# Varying a minibinder against a DUF1330 protein

The target was a DUF1330 domain-containing protein from Pseudomonadota, and the sequence used may represent a single domain. Its binding site was a mostly helical surface that mixed nonpolar and charged side chains.

Target sequence: MKAYTIGQIDITDPAAYEAYRKEVMPTITAFGGKFIVRGGTLTKLEGDWPYARAVVIEFPSREAAEGWYRSPAYQKLLPLRLKASRGNFVIVDGAE

Starting binder, 63 residues: HSENITEKELEEIAKKEIEKLPSEEIKKPMYEFYAFLLEKAKNGEISINRLKKAMMRVIEANQ

A model of the two together, with the target as the first chain:
């Protein structure tokens, strides 16, 4: 069963966030992850949606997503993301 | 196919499959992932068979 990270992100420091974006990809691919949504145009249909950037990363399993998030390589980058942005970030099981 | 592979058998499988990967840059995070998964299995969070499946899916994605 695949798993997904879902992020709702407000970029507060675009230059720092861009540096993060360049460095994060190898950490994701090392765990079999791939972006399936990466800041695409968002249309609000219902409810409150305060953060403009949506991201979804697909992983081959929940364990891969968790392993990635906790990996030494990603944990080195995490402070940069947290400094450059705000929002919510979760892991959710896929339907398949 | 046995659901009761031992930790030692798993270690041998993981090492064999990780060492097939094309570079140390890819192997290092796989050994770290194996250690992460093994800790979850020792804590009872996942079975050894689920650990093997999770490892193999990531290894296959890196081939």
């Amino acid at each position: 069963m695949k798993a997904y990270t879902i992020g709702q992100i407000d970029i507060t420091d675009p230059a720092a966030y861009e540096a993060y974006r360049k460095e994060v990809m190898p950490t994701i691919t090392a765990f079999g992850g791939k972006f399936i949504v990466r800041g695409g145009t968002l249309t609000k249909l219902e409810g409150d949606w305060p953060y403009a950037r949506a991201v979804v990363i697909e992983f081959p399993s929940r364990e891969a997503a968790e392993g990635w998030y906790r990996s030494p390589a990603y944990q080195k980058l995490l402070p940069l993301r947290l400094k450059a942005s705000r929002g919510n970030f979760v892991i959710v099981d896929g339907a398949e | 196919h046995s659901e009761n592979i031992t930790e030692k058998e798993l270690e041998e499988i993981a090492k064999k499959e990780i060492e097939k990967l094309p570079s140390e840059e890819i192997k290092k995070p796989m050994y770290e992932f194996y250690a992460f998964l093994l800790e979850k299995a020792k804590n009872g969070e996942i079975s050894i068979n689920r650990l093997k499946k999770a490892m193999m899916r990531v290894i296959e994605a890196n081939q």

On the target, the site included Ala30 and Phe31 in one helical stretch, Pro60 in a loop, and the helical residues Glu63, Ala64, Glu66, Gly67, Arg70 and Pro72. The binder faced them with its second and third helices.

Every structure and binding outcome here was computed, and none was measured. Each variant made a single change to the incumbent, the best binder so far, and was compared with it.

## Tyrosine in place of Leu37

Predicted binding with tyrosine in place of Leu37 was much weaker. The leucine, on the binder's second helix, had rested against target Glu63, whereas the variant could not be placed reliably on the target. The space probably suited a compact aliphatic group better than a long aromatic one.

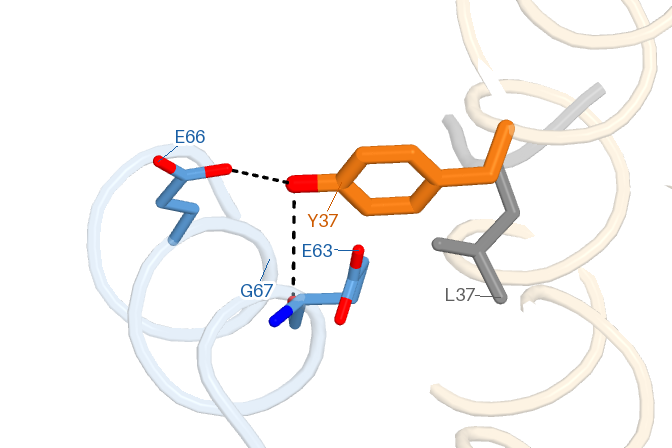
Tyrosine (orange) in place of binder Leu37 (gray), with target Glu63, Glu66 and Gly67 (blue). Only one of the repeated predictions is pictured each time, with dashes for its possible hydrogen bonds; the text follows the consensus of the predictions, so the two can differ.

## Threonine in place of Phe36

The call for threonine in place of Phe36 was that predicted binding fell sharply. The ring had lain across target Glu66, Gly67 and Arg70, and no dependable complex emerged without it. Glycine leaves an open patch on a helix, which a flat ring could plausibly cover better than threonine.

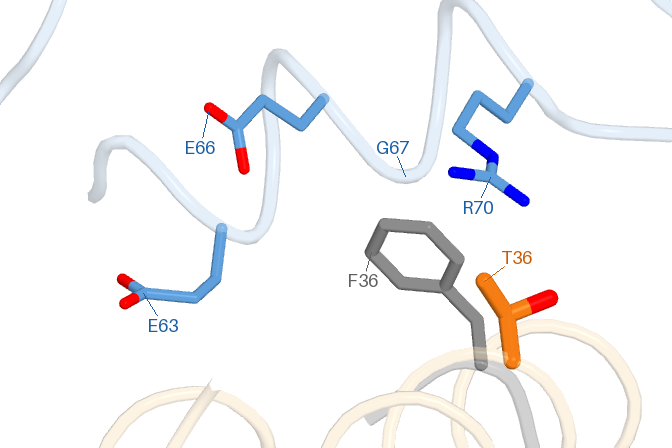
Threonine in place of binder Phe36, with target Glu66, Gly67 and Arg70.

## Asparagine in place of Phe36

I'd call asparagine in place of Phe36 a loser for predicted binding. The binder's position became uncertain. An amide is planar, but it was presumably too small and polar to replace the ring against target Glu66, Gly67 and Arg70.

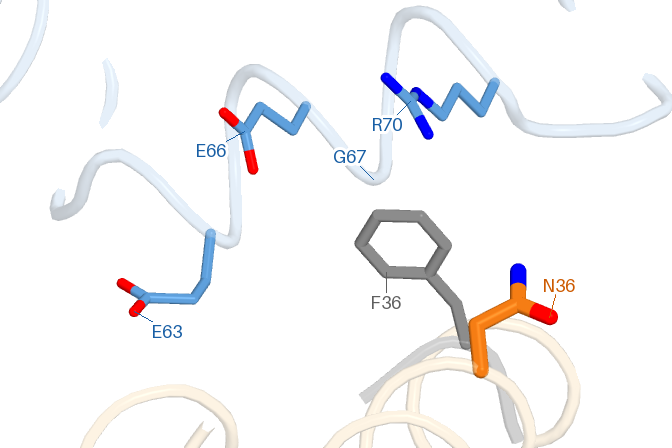
Asparagine in place of binder Phe36, with target Glu66, Gly67 and Arg70.

## Asparagine in place of Lys40

Modelled binding with asparagine in place of Lys40 was far weaker. This second-helix lysine had formed a salt bridge with target Glu66, and the variant had no trustworthy bound arrangement. Asparagine lacks both the charge and the reach of lysine, which likely mattered here.

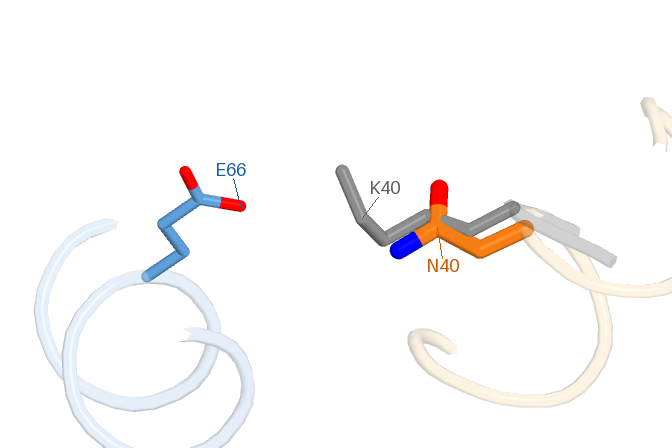
Asparagine in place of binder Lys40, with target Glu66.

## Valine in place of Phe36

For valine in place of Phe36, the call was a steep drop in computed binding. The packing against target Glu66, Gly67 and Arg70 gave way to an uncertain placement. Valine is nonpolar but short and branched, so hydrophobicity alone appeared insufficient.

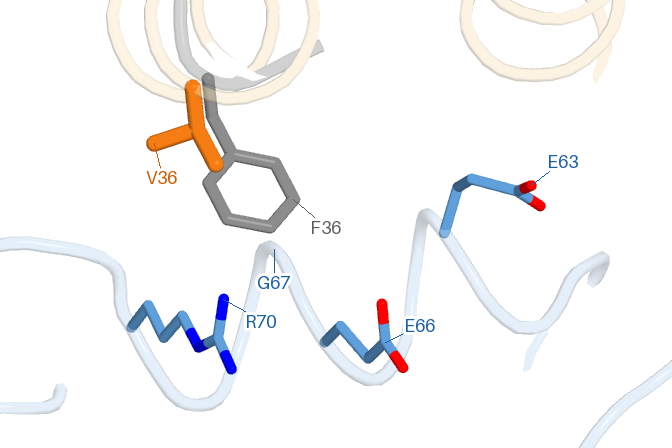
Valine in place of binder Phe36, with target Glu66, Gly67 and Arg70.

## Aspartate in place of Val58

I'd rate aspartate in place of Val58 a heavy loser for predicted binding. The valine, on the third helix, had sat against target Phe31, and the variant yielded no convincing complex. Pressing a carboxylate against that ring would probably cost it water without supplying a polar partner.

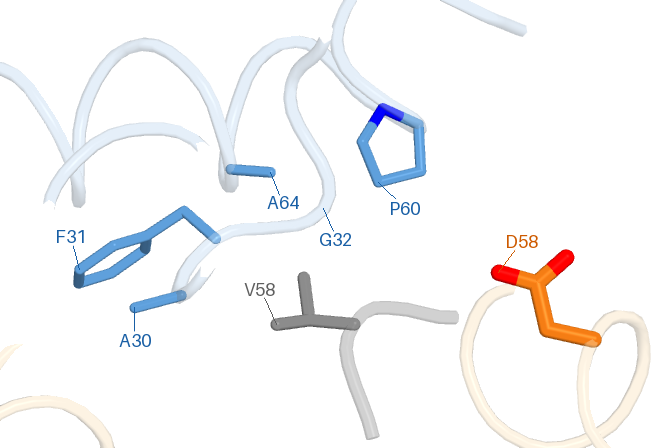
Aspartate in place of binder Val58, overlaid on the earlier design's pose, with target Ala30, Phe31 and Ala64.

## Leucine in place of Glu32

Binding with leucine in place of Glu32 was predicted to be much weaker. The glutamate, on the second helix, had leaned on target Pro72, while the variant's placement was unresolved. That contact did not explain the loss, since leucine can also pack against proline.

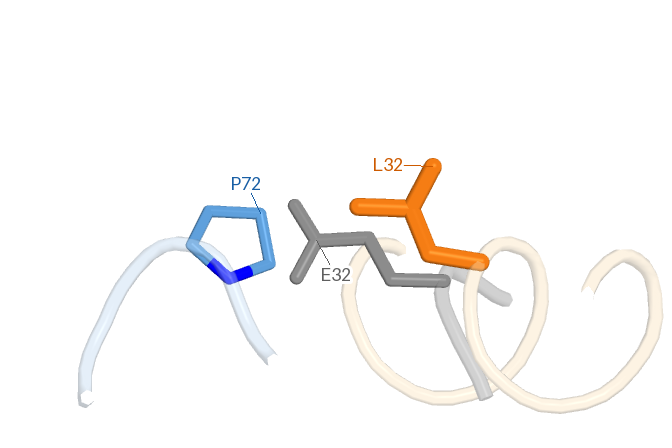
Leucine in place of binder Glu32, with target Pro72.

## Valine in place of Pro29

The call for valine in place of Pro29 was that predicted binding rose greatly, and this variant became the incumbent. Proline had touched target Ala30 and Phe31. Valine kept the Phe31 contact, while binder Ile26 now met target Ala30. Valine also has the backbone NH that proline lacks, so the second helix may have settled more comfortably on this nonpolar patch.

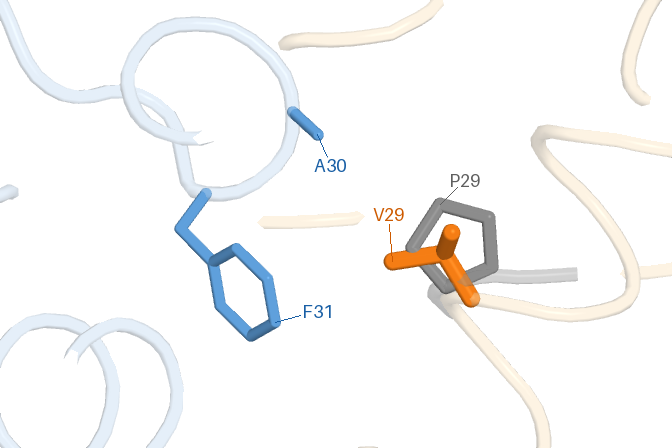
Valine in place of binder Pro29, with target Ala30 and Phe31.

## Glycine in place of Ala54

I'd call glycine in place of Ala54 a loser for modelled binding. Alanine had fitted against target Glu63, whereas glycine only grazed target Ser61 and Glu63. A new contact between binder Val58 and target Ala64 did not compensate. Removing the methyl group probably loosened the packing and made the third helix more flexible.

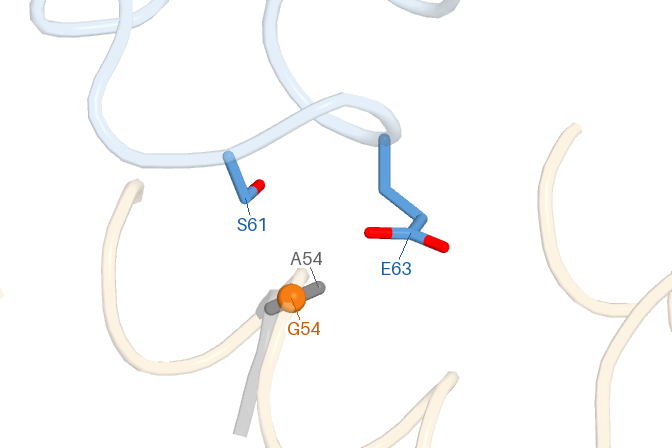
Glycine in place of binder Ala54, with target Ser61 and Glu63.

## Phenylalanine in place of Asn62

Expected binding with phenylalanine in place of Asn62 was far weaker. Near the end of the third helix, asparagine had touched target Ala30 and hydrogen-bonded to its backbone. The variant could not be positioned with confidence, suggesting that a bulky ring was a poor substitute for the small amide.

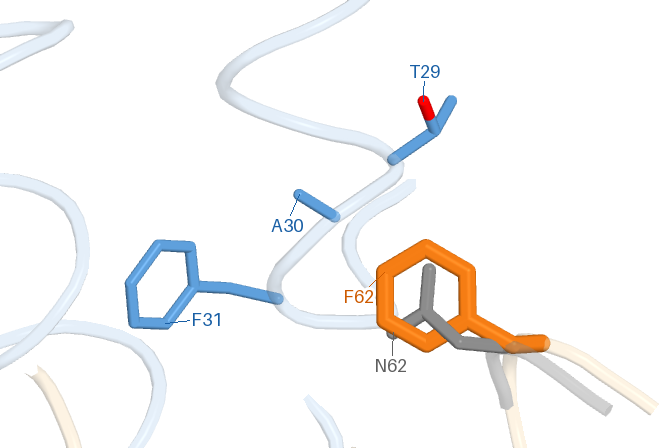
Phenylalanine in place of binder Asn62, overlaid on the earlier design's pose, with target Thr29, Ala30 and Phe31.

## Glutamine in place of Arg57

For glutamine in place of Arg57, the call was that computed binding went up, and the change joined Val29 in the incumbent. Both side chains lay against target Pro60, but only arginine hydrogen-bonded to its backbone. The contacts therefore did not explain the gain, although a shorter side chain may have been less costly to hold still.

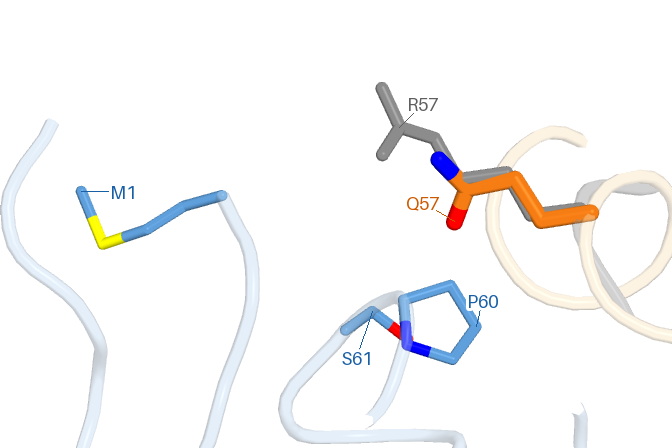
Glutamine in place of binder Arg57, with target Met1, Pro60 and Ser61.

## Alanine in place of Leu51

I'd call alanine in place of Leu51 a winner for predicted binding, and it too was carried forward. Neither residue made lasting contact with the target. Any benefit was presumably indirect, perhaps through the way the third helix sat within the binder.

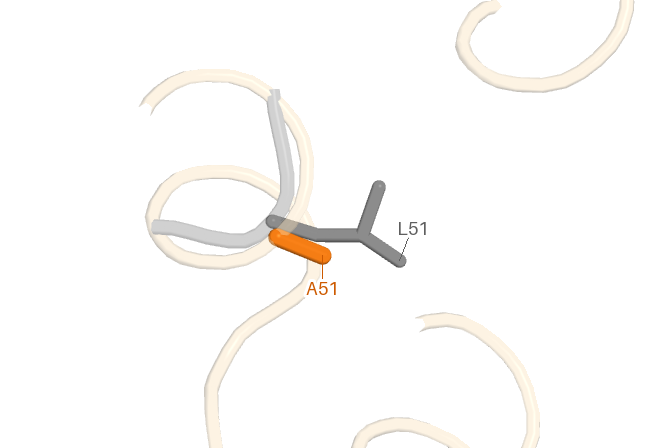
Alanine in place of binder Leu51, with no target residue close enough to show.

## Leucine in place of Ser2

Predicted binding with leucine in place of Ser2 was about the same, so the incumbent kept serine. This loop position had no persistent target contact before or after, consistent with the neutral result.

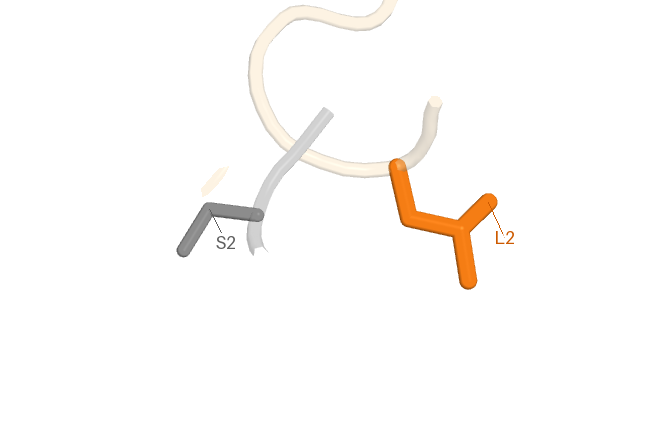
Leucine in place of binder Ser2, with the old binder overlaid on the new pose and no target residue nearby.

## Glutamine in place of Phe36

The call for glutamine in place of Phe36 was that modelled binding went far down. Where the ring had covered target Glu66, Gly67 and Arg70, glutamine merely brushed Gly67 and Arg70. Binder Lys40 also came near the similarly charged target Arg70, and binder Arg50 stopped packing against target Glu63. Losing the ring thus seemed to disturb the surrounding interface.

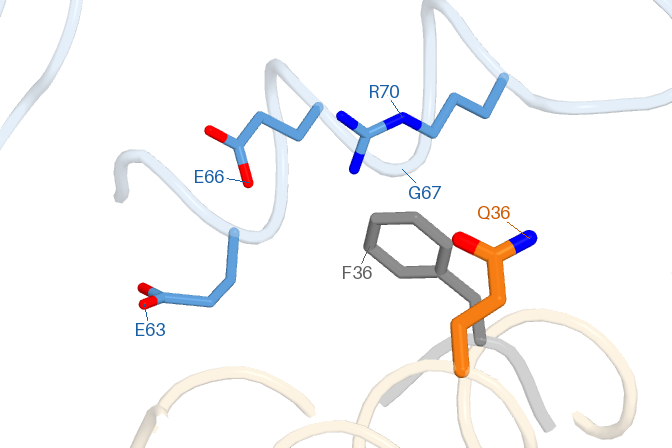
Glutamine in place of binder Phe36, with target Glu63, Glu66, Gly67 and Arg70.

## Glutamate in place of Lys52

I'd call glutamate in place of Lys52 roughly neutral for predicted binding, and it was not kept. Neither side chain steadily engaged the target, which probably explained why this third-helix position tolerated a charge reversal.

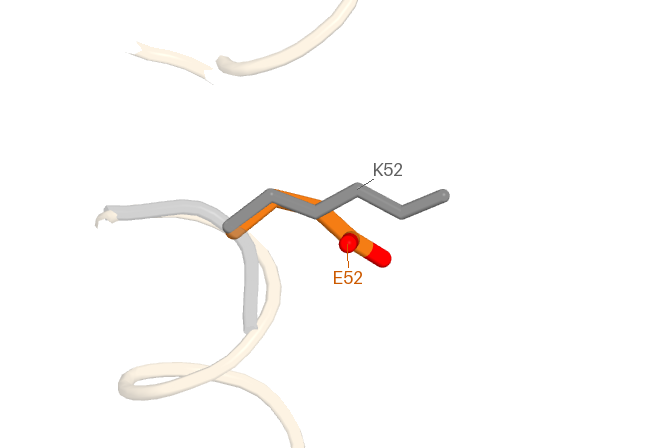
Glutamate in place of binder Lys52, with no target residue close enough to show.

## Glutamate in place of Gln57

Computed binding with glutamate in place of Gln57 was essentially the same, and glutamine stayed. These similarly shaped residues both rested on target Pro60, suggesting that fit mattered more than the added negative charge.

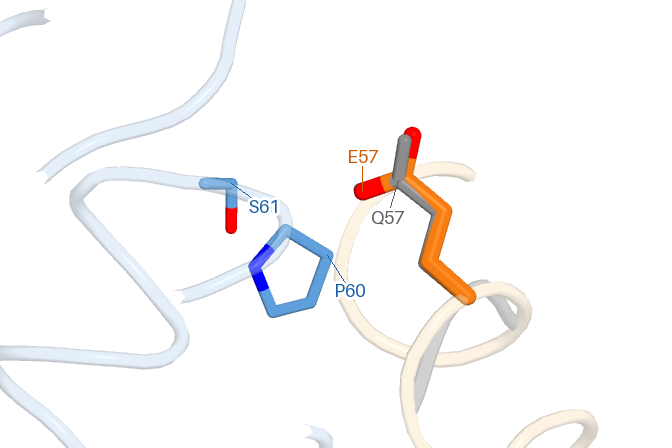
Glutamate in place of binder Gln57, with target Pro60 and Ser61.

## Tryptophan in place of Asn62

For tryptophan in place of Asn62, the call was a large fall in predicted binding. Like asparagine, tryptophan touched target Ala30 and hydrogen-bonded to its backbone, but binder Gln57 lost contact with target Pro60. The hydrogen bond alone was evidently insufficient. Excess bulk, perhaps shifting the third helix, would account for both aromatic variants at this position.

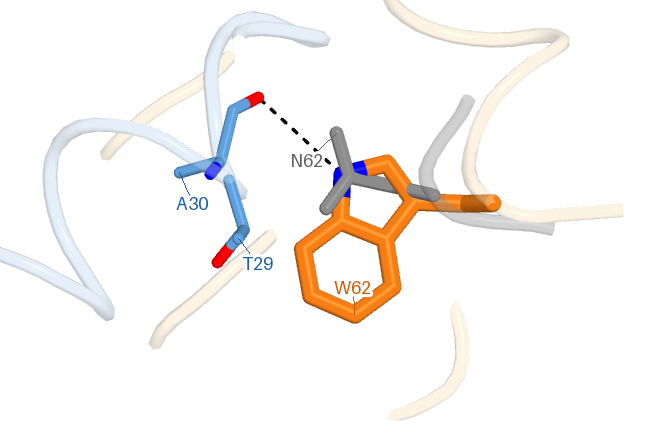
Tryptophan in place of binder Asn62, with target Thr29 and Ala30.

## Arginine in place of Phe36

I'd judge arginine in place of Phe36 a loser for predicted binding by a wide margin. It lay against target Arg70 and gained a hydrogen bond to that residue's backbone, but gave up the packing on target Glu66 and Gly67. As with the other replacements here, the likely cost was the broad nonpolar face of the ring.

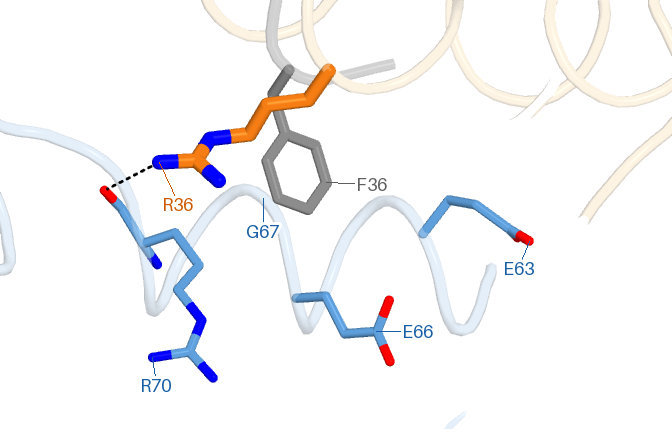
Arginine in place of binder Phe36, with target Glu66, Gly67 and Arg70.

## The resulting design

The best design overall carried valine in place of Pro29, alanine in place of Leu51 and glutamine in place of Arg57. It was predicted to bind far better than the start, and its interface was modelled with confidence.

Final sequence: HSENITEKELEEIAKKEIEKLPSEEIKKVMYEFYAFLLEKAKNGEISINRAKKAMMQVIEANQ

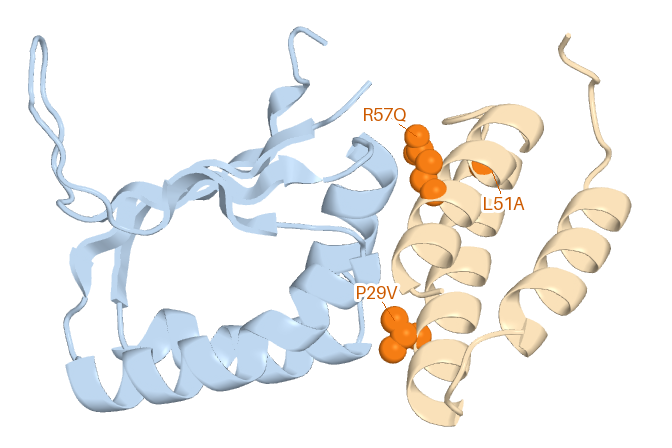
The whole final complex, with the target pale blue, the binder pale orange and the side chains that differ from the start as orange spheres.

## What the predictions favored at this site

Over target Gly67, the predictions favored the aromatic ring of binder Phe36 above every smaller, polar or charged replacement tried. Nearby, they preferred a long positive side chain at binder position 40 to pair with target Glu66, and the modest nonpolar groups of binder Leu37 and Ala54 against target Glu63. Binder Phe33 spanned target Phe31, Glu63, Ala64 and Gly67, and binder Arg50 formed a salt bridge with target Glu63, but neither was varied.

Around target Ala30 and Phe31, the favored arrangement was aliphatic packing from binder Ile26, Val29 and Val58, edged by the small amide of Asn62. Glutamine or glutamate served at binder position 57 against target Pro60. Away from the interface, alanine was preferred to leucine at binder position 51.

The binder choices to avoid, according to the predictions, were proline at 29, leucine at 32, glycine at 54, a carboxylate at 58, bulky aromatics at 37 or 62, and loss of either the ring at 36 or the salt bridge at 40.